# Redesigning a nanobody against a Deinococcus KTSC domain protein

The starting design was a 118-residue nanobody (VHH) directed at a KTSC domain-containing protein from Deinococcus.

Target sequence: MQRTPVTSSVIKSAGYDPRTRVLEIELHNASVYRYYDLDSEAYQQFLDAPSKGTHLNQMIKPNYIYNEVTSDIEDEENHSLM

Starting nanobody: EVQLVESGGGLVQPGGSLRLSCTASGMISEKNTIGWYRQAPGNQRELAATILQNGKPRYADSVKGRFTISRDKNTVYLQMNSLKPEDTAVYYCHLFQIYTPYGPSTYWGQGTQVTVSS

Predicted starting complex, target first:
Amino acid sequence: MQRTPVTSSVIKSAGYDPRTRVLEIELHNASVYRYYDLDSEAYQQFLDAPSKGTHLNQMIKPNYIYNEVTSDIEDEENHSLM
Amino acid sequence: EVQLVESGGGLVQPGGSLRLSCTASGMISEKNTIGWYRQAPGNQRELAATILQNGKPRYADSVKGRFTISRDKNTVYLQMNSLKPEDTAVYYCHLFQIYTPYGPSTYWGQGTQVTVSS
């Protein structure tokens, strides 16, 4: 998924795909998380938040199913596309 | 393989109550969410309520305080109180699973009609 840099002490970049309704978050420590079943309005609220790190922890993590993306998952996505 | 069986819809007067249920069967993985979306005539389908496998609920703002979602294993219940005409819609059971043979996957029920009318 394509991600855009954001200004945050915790979050390095974020990407959203409205077709799959997946938010992908890269942290400065290199961890990547995917939050599923998340509509465009929820993503817009994240983009508009005064602190994206606070919004992630208070409004997204408690309310959406998610996982950490591993090397195997990233490799499989690349194989499927190519 | 995955099936969602809904029940509990019907006709009710404003201020009334209904209880929906949905049972998911078949290949159900550990990381999932189950709940309801609703669609009024002429509108797009929208979230009403959903619940994670750990029991964490999430509600649309329009139903907070009136609807209560609960889950017992692969069966989910939606208690709908203080119903309003704007709650009139087809309510669809919705299952999302992260780990399936086809990757993250969404499943829908057949829908059950809820009508709130005087």

All structures and binding outcomes here were computed by structure prediction, and none was measured. Residues are numbered sequentially along each chain, not by an antibody scheme.

The nanobody sat mainly on its CDR3 loop. Its F96, I98 and P104 gathered around target Y36, with F96 also reaching target I65 and I98 lying along target I65, Y66 and N67. Binder K31, Y37 and Y99 hydrogen-bonded to the target's Y66 backbone, R21 and N67, respectively, while binder R58 rested against target N63 and Y64.

Each trial made several replacements in the parent, meaning the best nanobody so far, and was compared with it.

## Trial 1

The first replacements were L52->T/F96->Y/P104->V. In CDR2, L52 had grazed target P62, Y64 and I65; in CDR3, F96 and P104 had both met target Y36.

The result was a predicted gain, and this variant became the parent. In a shifted pose, T52 settled against target I65, and V104 against target T20 and Y36. Y96 kept the ring contact with Y36 and hydrogen-bonded to the backbone of target T20 and D37, which phenylalanine's side chain cannot do. Binder R58 gained a salt bridge to D37, while binder I98 left target Y66 and N67. The new polar bonds plausibly outweighed that lost packing.

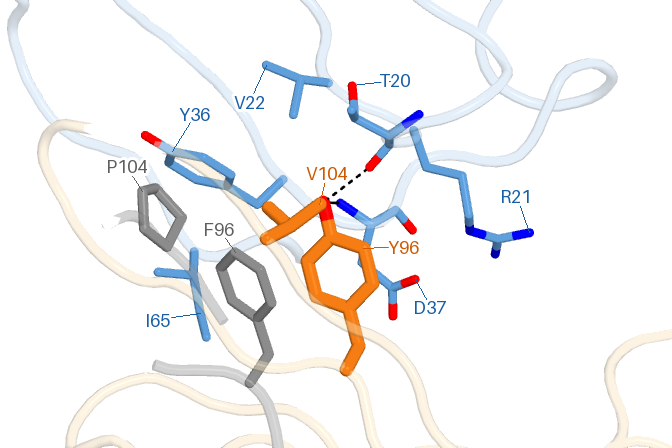
F96->Y/P104->V near target T20, Y36 and D37, with old side chains gray, new ones orange and target residues blue. Each close-up shows one of several predicted models, with close polar atoms joined by dashes; only those that persist from model to model count as bonds in the text.

## Trial 2

K31->M/N32->V/T52->I put hydrophobic side chains in CDR1 and CDR2. K31 and T52 had leaned on target I65, and N32 had brushed it.

The variant was predicted to bind more weakly. The I65 contacts persisted and I52 also reached target N63, but binder K56 lost N63 and binder R58 lost its salt bridge to target D37. The added hydrophobic surface apparently did not repay these losses.

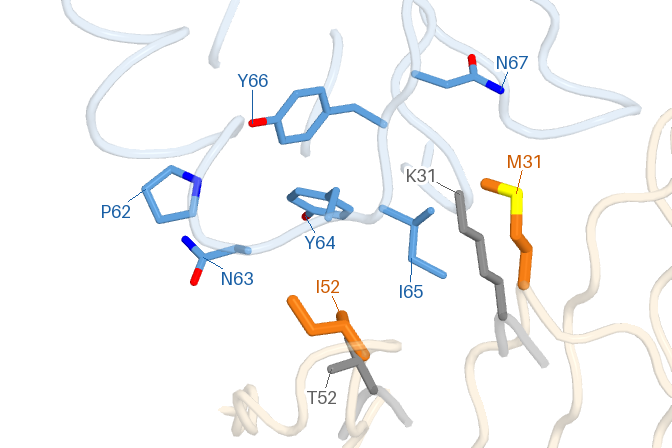
K31->M/T52->I beside target N63 and I65.

## Trial 3

Y96->G/I98->V/T100->S shrank three CDR3 side chains. Y96 had bonded to the target backbone, I98 had covered target Y36 and I65, and T100 had skimmed target N67.

A large predicted loss followed, and the nanobody could not be placed reliably. Glycine removed both the ring and the hydroxyl at 96, a likely but not isolated cause.

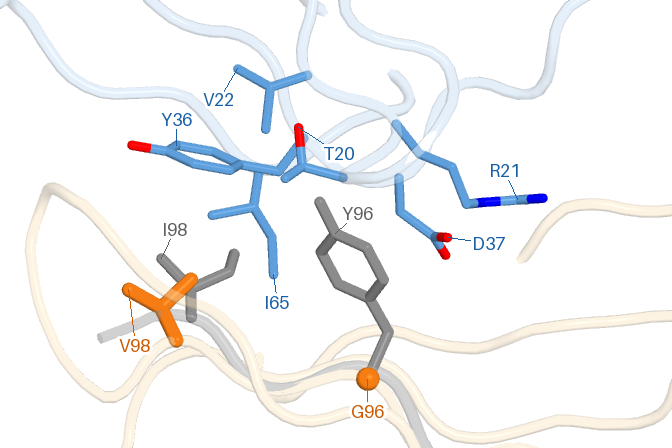
Y96->G/I98->V overlaid on the parent's pose, near target T20, Y36, D37 and I65.

## Trial 4

In P57->E/T100->S/P101->G, the CDR2 proline had no lasting target contact, T100 lay lightly on target N67, and P101 met target I73.

The modelled interface deteriorated sharply, leaving no dependable pose. Proline restricts backbone motion, so removing two may have loosened the loops.

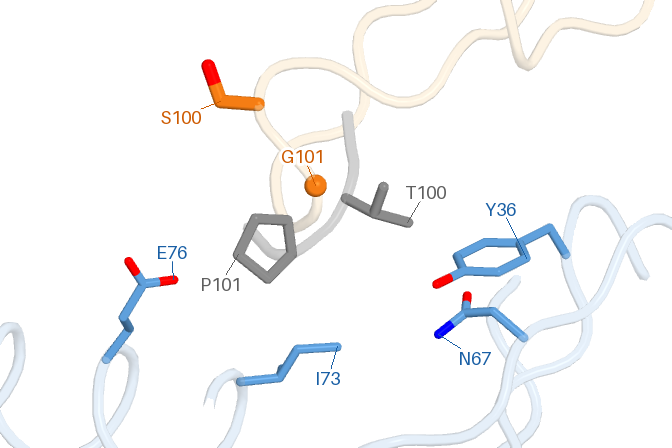
T100->S/P101->G overlaid on the parent's pose, near target N67 and I73.

## Trial 5

Next came N32->P/Y96->L/Y102->F. N32 had been at the edge of target I65, Y96 against target Y36 and D37, and Y102 in faint contact with target E76 and S80.

This combination was expected to hurt badly, and its placement was uncertain. Leucine could not reproduce the hydrogen bonds of Y96, and proline may also have distorted CDR1.

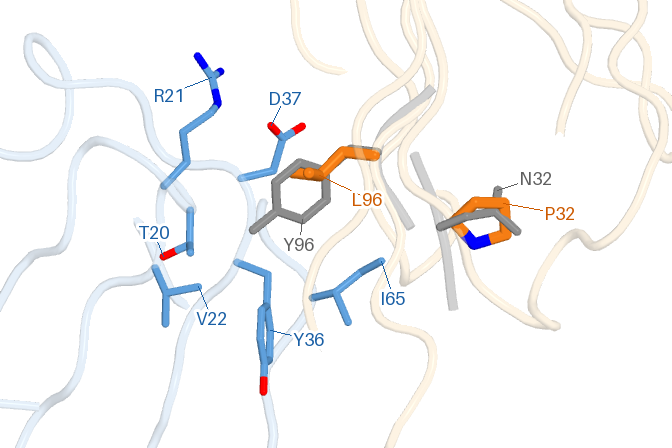
N32->P/Y96->L overlaid on the parent's pose, near target T20, Y36, D37 and I65.

## Trial 6

Q53->S/I98->V/T100->S shortened Q53, which had grazed target I65, along with I98 on target Y36 and I65 and T100 near target N67.

The modelled interaction became much weaker, with no trustworthy pose. The old contacts hardly explained this. T100->S had now appeared in three large losses, though never alone.

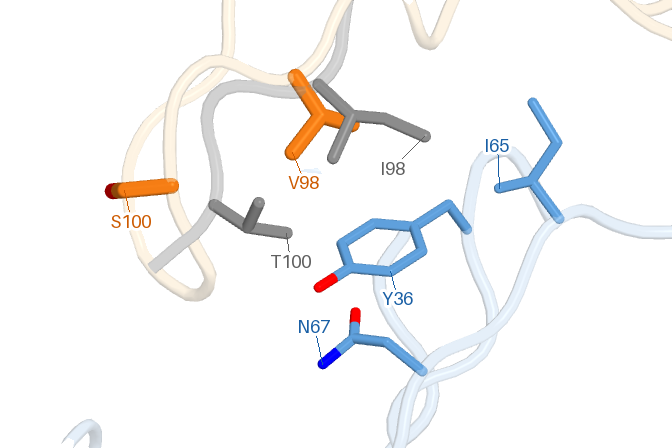
I98->V/T100->S overlaid on the parent's pose, near target Y36, I65 and N67.

## Trial 7

K31->L/I98->A/P101->L altered residues that had touched target I65, target Y36 and I65, and target I73, respectively.

The modelled interface deteriorated. L31 moved to target N67, A98 kept only target Y36, and L101 just reached target R34. Binder K56 gained target P62, but binder R58 lost a hydrogen bond to the target D37 backbone. Thinner coverage of I65 and that missing bond may have contributed.

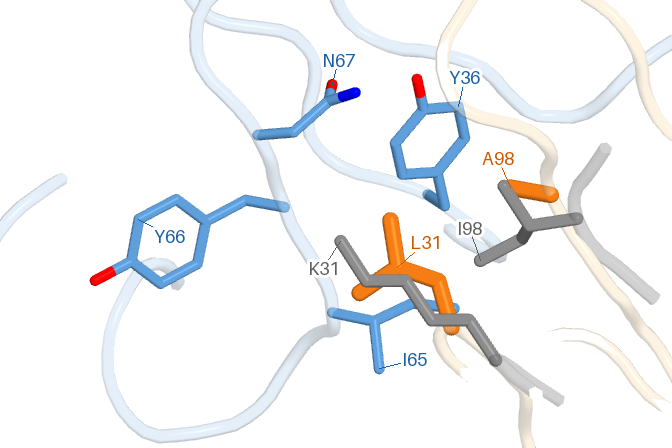
K31->L/I98->A beside target Y36, I65 and N67.

## Trial 8

K31->R/Y96->F/I98->L kept each side chain within its chemical family. K31 and I98 had shared target I65, while Y96 had bonded to the backbone of target T20 and D37.

The variant was predicted to bind far more weakly and had no reliable pose. Even a conservative replacement can remove a working group, and the Y96 hydroxyl was one suspect.

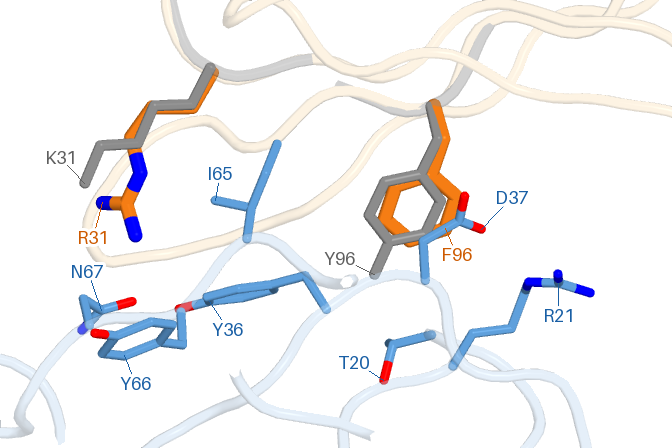
K31->R/Y96->F overlaid on the parent's pose, near target T20, D37 and I65.

## Trial 9

I98->V/T100->N/T106->L all fell in CDR3. I98 had covered target Y36 and I65, T100 had skimmed target N67, and T106 had made no consistent contact.

The modelled interaction grew stronger, making this the new parent. The pose shifted: V98 kept Y36, N100 had no steady partner, and L106 brushed target R19 and R21. These sparse contacts did not explain the gain. Valine at 98 was evidently acceptable, so it alone was unlikely to account for trials 3 and 6.

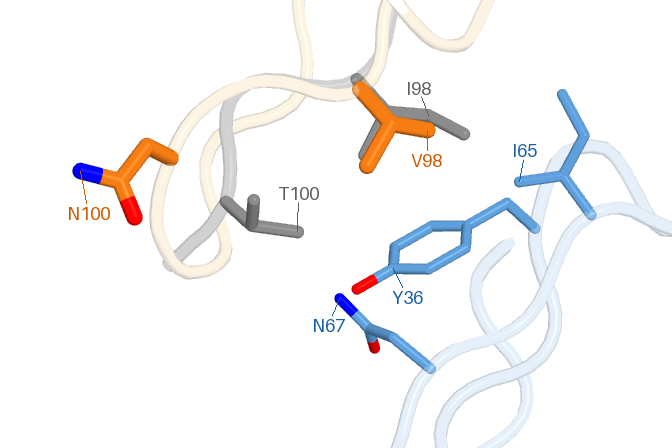
I98->V/T100->N beside target Y36, I65 and N67.

## Trial 10

I34->V/Q53->S/G103->E changed one residue in each CDR. Of the three, only Q53 had touched the target, lightly, at I65.

The modelled interface improved, and these replacements were carried forward. S53 still only grazed I65, and V34 and E103 had no lasting contacts. However, the unchanged binder P101 gained backbone hydrogen bonds to target R34 and Y36 and contact with target N67. The effect was probably indirect, perhaps a reshaping of CDR3 that aligned it with the target strand.

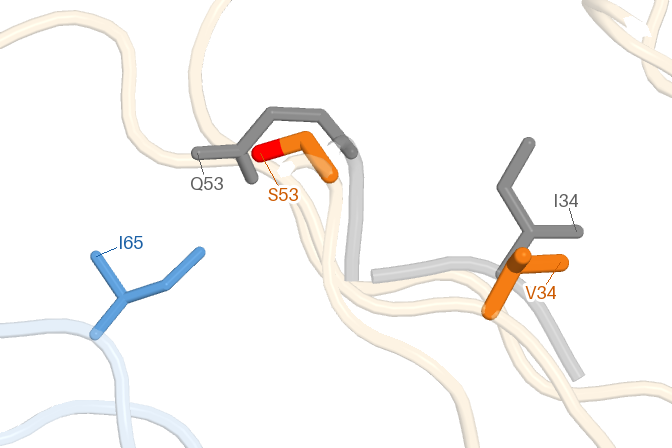
I34->V/Q53->S shown with target I65.

## Trial 11

The replacements were T52->N/Y96->L/Y102->F. T52 had rested on target I65, Y96 had bonded to the target T20 backbone, and Y102 had by now settled against target R34 and V69.

The predicted loss was large, and no pose was convincing. Both tyrosines lost their hydroxyls and position 52 became more polar, so the cause could not be singled out.

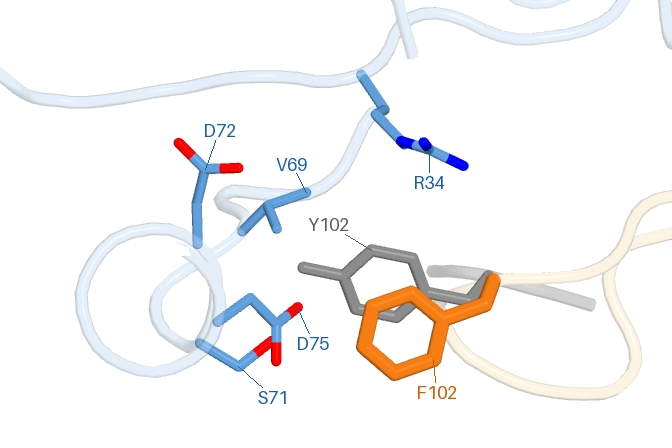
Y102->F overlaid on the parent's pose, near target R34 and V69.

## Trial 12

S53->F/K56->R/Y102->R replaced a light contact with target I65 and firmer ones with target N63 and with target R34 and V69, respectively.

This variant was predicted to bind much more weakly. The pose moved, and although F53 lay against I65, R56 only skimmed target K61, P62 and Y64, and R102 only target R34 and I73. A positive charge probably suited the neighbourhood of R34 less well than an aromatic ring.

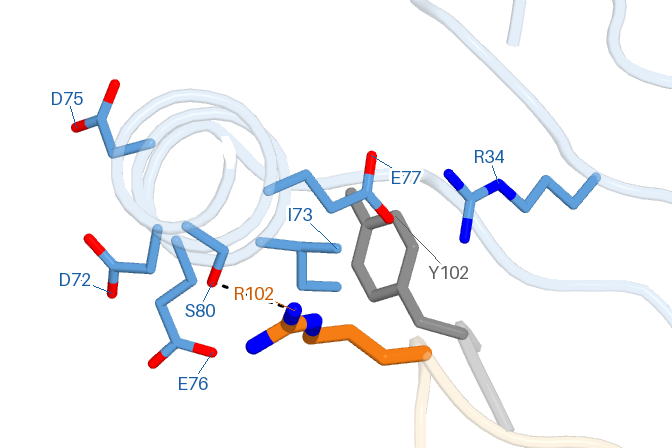
Y102->R beside target R34 and I73.

## Trial 13

In T33->A/P101->A/V104->I, T33 had brushed target D37 and I65. P101 had bonded to target R34 and Y36 through its backbone, and V104 had met target T20 and Y36.

The modelled interaction weakened greatly, and the placement became unreliable. Alanine retains the backbone atoms needed for hydrogen bonding, but may not have held them in position as proline did.

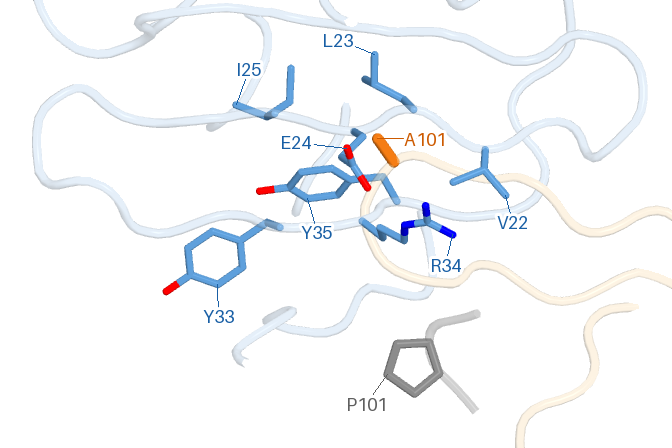
P101->A overlaid on the parent's pose, with target Y33, R34 and Y35.

## Trial 14

T33->R/S53->E/P101->S added charges where T33 and S53 had grazed target I65, and replaced the proline lying against target N67 and V69.

These changes were expected to hurt severely, and no dependable pose emerged. A more flexible CDR3, or charge beside the nonpolar I65, could have been responsible.

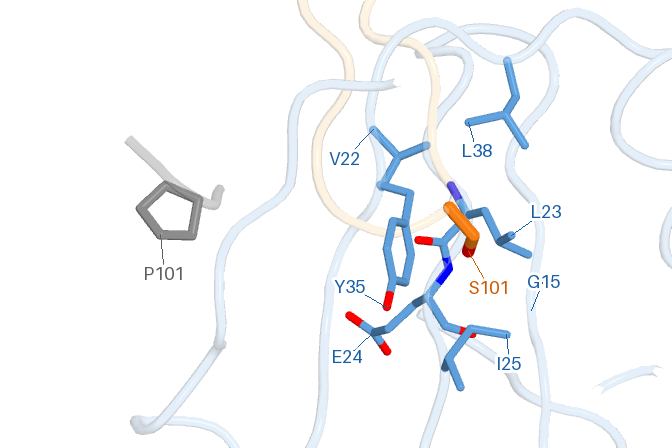
P101->S overlaid on the parent's pose, with target V22, L23, E24 and Y35.

## Trial 15

K31->V/K56->V/Y96->I introduced three β-branched side chains. The lysines had touched target I65 and N63, respectively, and Y96 target T20, Y36 and D37.

The outcome was a large predicted loss with an uncertain pose. Valine lacks lysine's reach and isoleucine lacks tyrosine's ring and hydroxyl, so several contacts may have gone together.

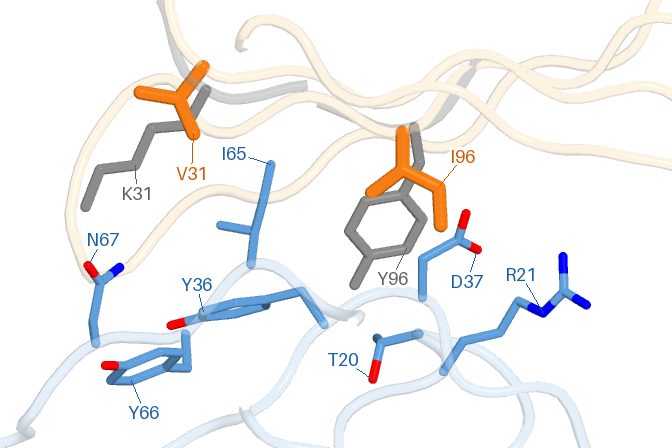
K31->V/Y96->I overlaid on the parent's pose, near target T20, Y36, D37 and I65.

## Trial 16

Before K56->I/V104->I/L106->R, K56 had met target N63, V104 target T20 and Y36, and L106 the fringes of target R19 and R21.

The modelled interaction got weaker. I56 added target P62 and I104 added target V22, but R106 placed its positive charge against target R21. Binder Y37 lost its packing with R21, and binder H94 lost its hydrogen bond and packing with target D37. Charge repulsion plausibly disturbed this edge of the interface.

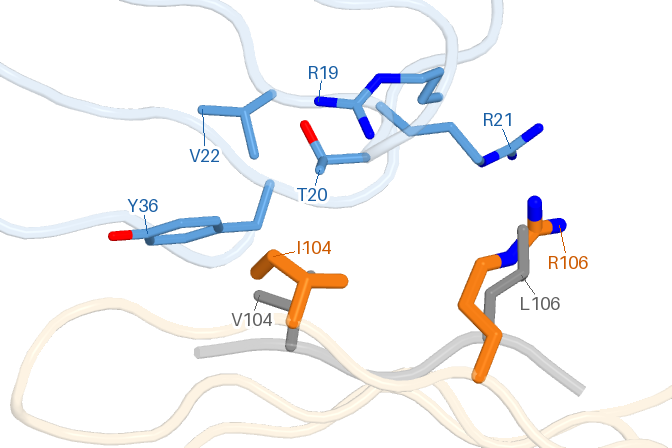
V104->I/L106->R beside target T20, R21, V22 and Y36.

## Trial 17

T33->P/K56->R/Y102->F involved T33 near target D37 and I65, K56 on target N63, and Y102 on target R34 and V69.

The modelled interface deteriorated greatly, without a reliable pose. Proline may have strained CDR1, although both other replacements had also featured in earlier large losses.

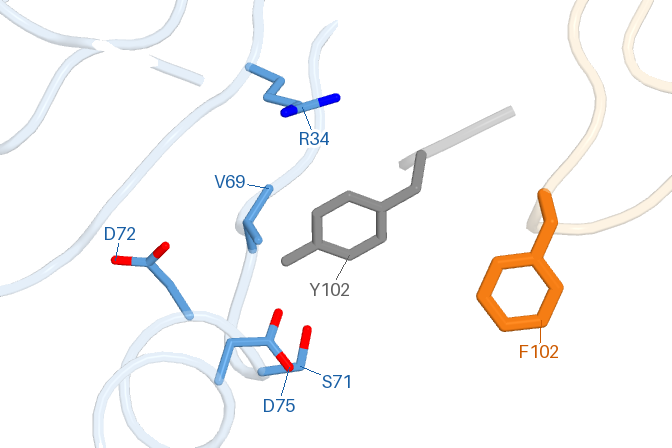
Y102->F overlaid on the parent's pose, with target R34 and V69.

## Trial 18

Y96->F/N100->Y/Y102->P rearranged the aromatic residues of CDR3. Y96 had bonded to the target T20 backbone, N100 had brushed target Y36, and Y102 had covered target R34 and V69.

Binding was predicted to be far weaker. F96 lay against target R21, Y36 and D37 without the hydrogen bond, Y100 found no steady partner, and P102 kept only R34. Binder P101 lost its backbone bonds to R34 and Y36, suggesting that the neighbouring replacements had bent the loop out of register.

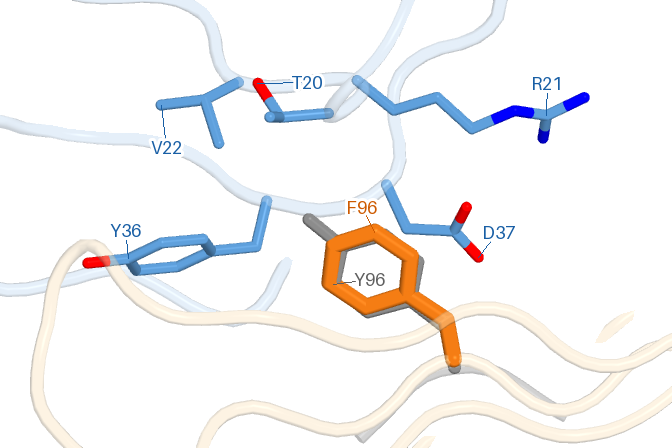
Y96->F beside target T20, R21, Y36 and D37.

## What the target wants from a binder

The best design came from trial 10 and carried the replacements of trials 1, 9 and 10. It was predicted to bind far more tightly than the starting nanobody, with moderate confidence in the modelled interface.

Final nanobody: EVQLVESGGGLVQPGGSLRLSCTASGMISEKNTVGWYRQAPGNQRELAATITSNGKPRYADSVKGRFTISRDKNTVYLQMNSLKPEDTAVYYCHLYQVYNPYEVSLYWGQGTQVTVSS

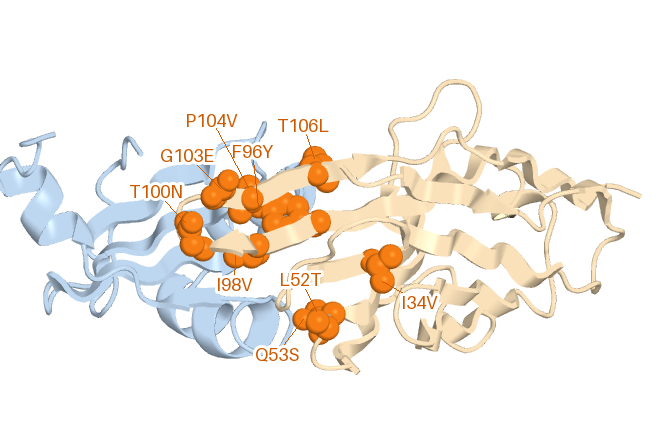
The whole final complex, with the target pale blue, the binder pale orange and side chains that differ from the start as orange spheres.

The predictions favored a CDR3 wrapped around target Y36, with compact nonpolar side chains such as valine at binder 98 and 104. At binder 96 they favored tyrosine, whose ring met Y36 and whose hydroxyl could bond to the target T20 backbone. Binder P101 supplied backbone bonds to target R34 and Y36, and the aromatic Y102 covered target R34 and V69.

Around this core, the favored design held target D37 with the hydrogen-bonding H94, and target R21 with the aromatic framework residues Y37 and W108. Binder K31 and the small T52 met target I65, while the long side chains of binder K56 and R58 reached target N63 and Y64.

The predictions disfavored every variant that replaced binder Y96, P101, Y102, K31, T33 or K56, as well as those placing arginine against target R21 or R34. Extra hydrophobic contact did not compensate when polar bonds were lost. Because replacements always came in groups, these preferences remain inferences about individual positions.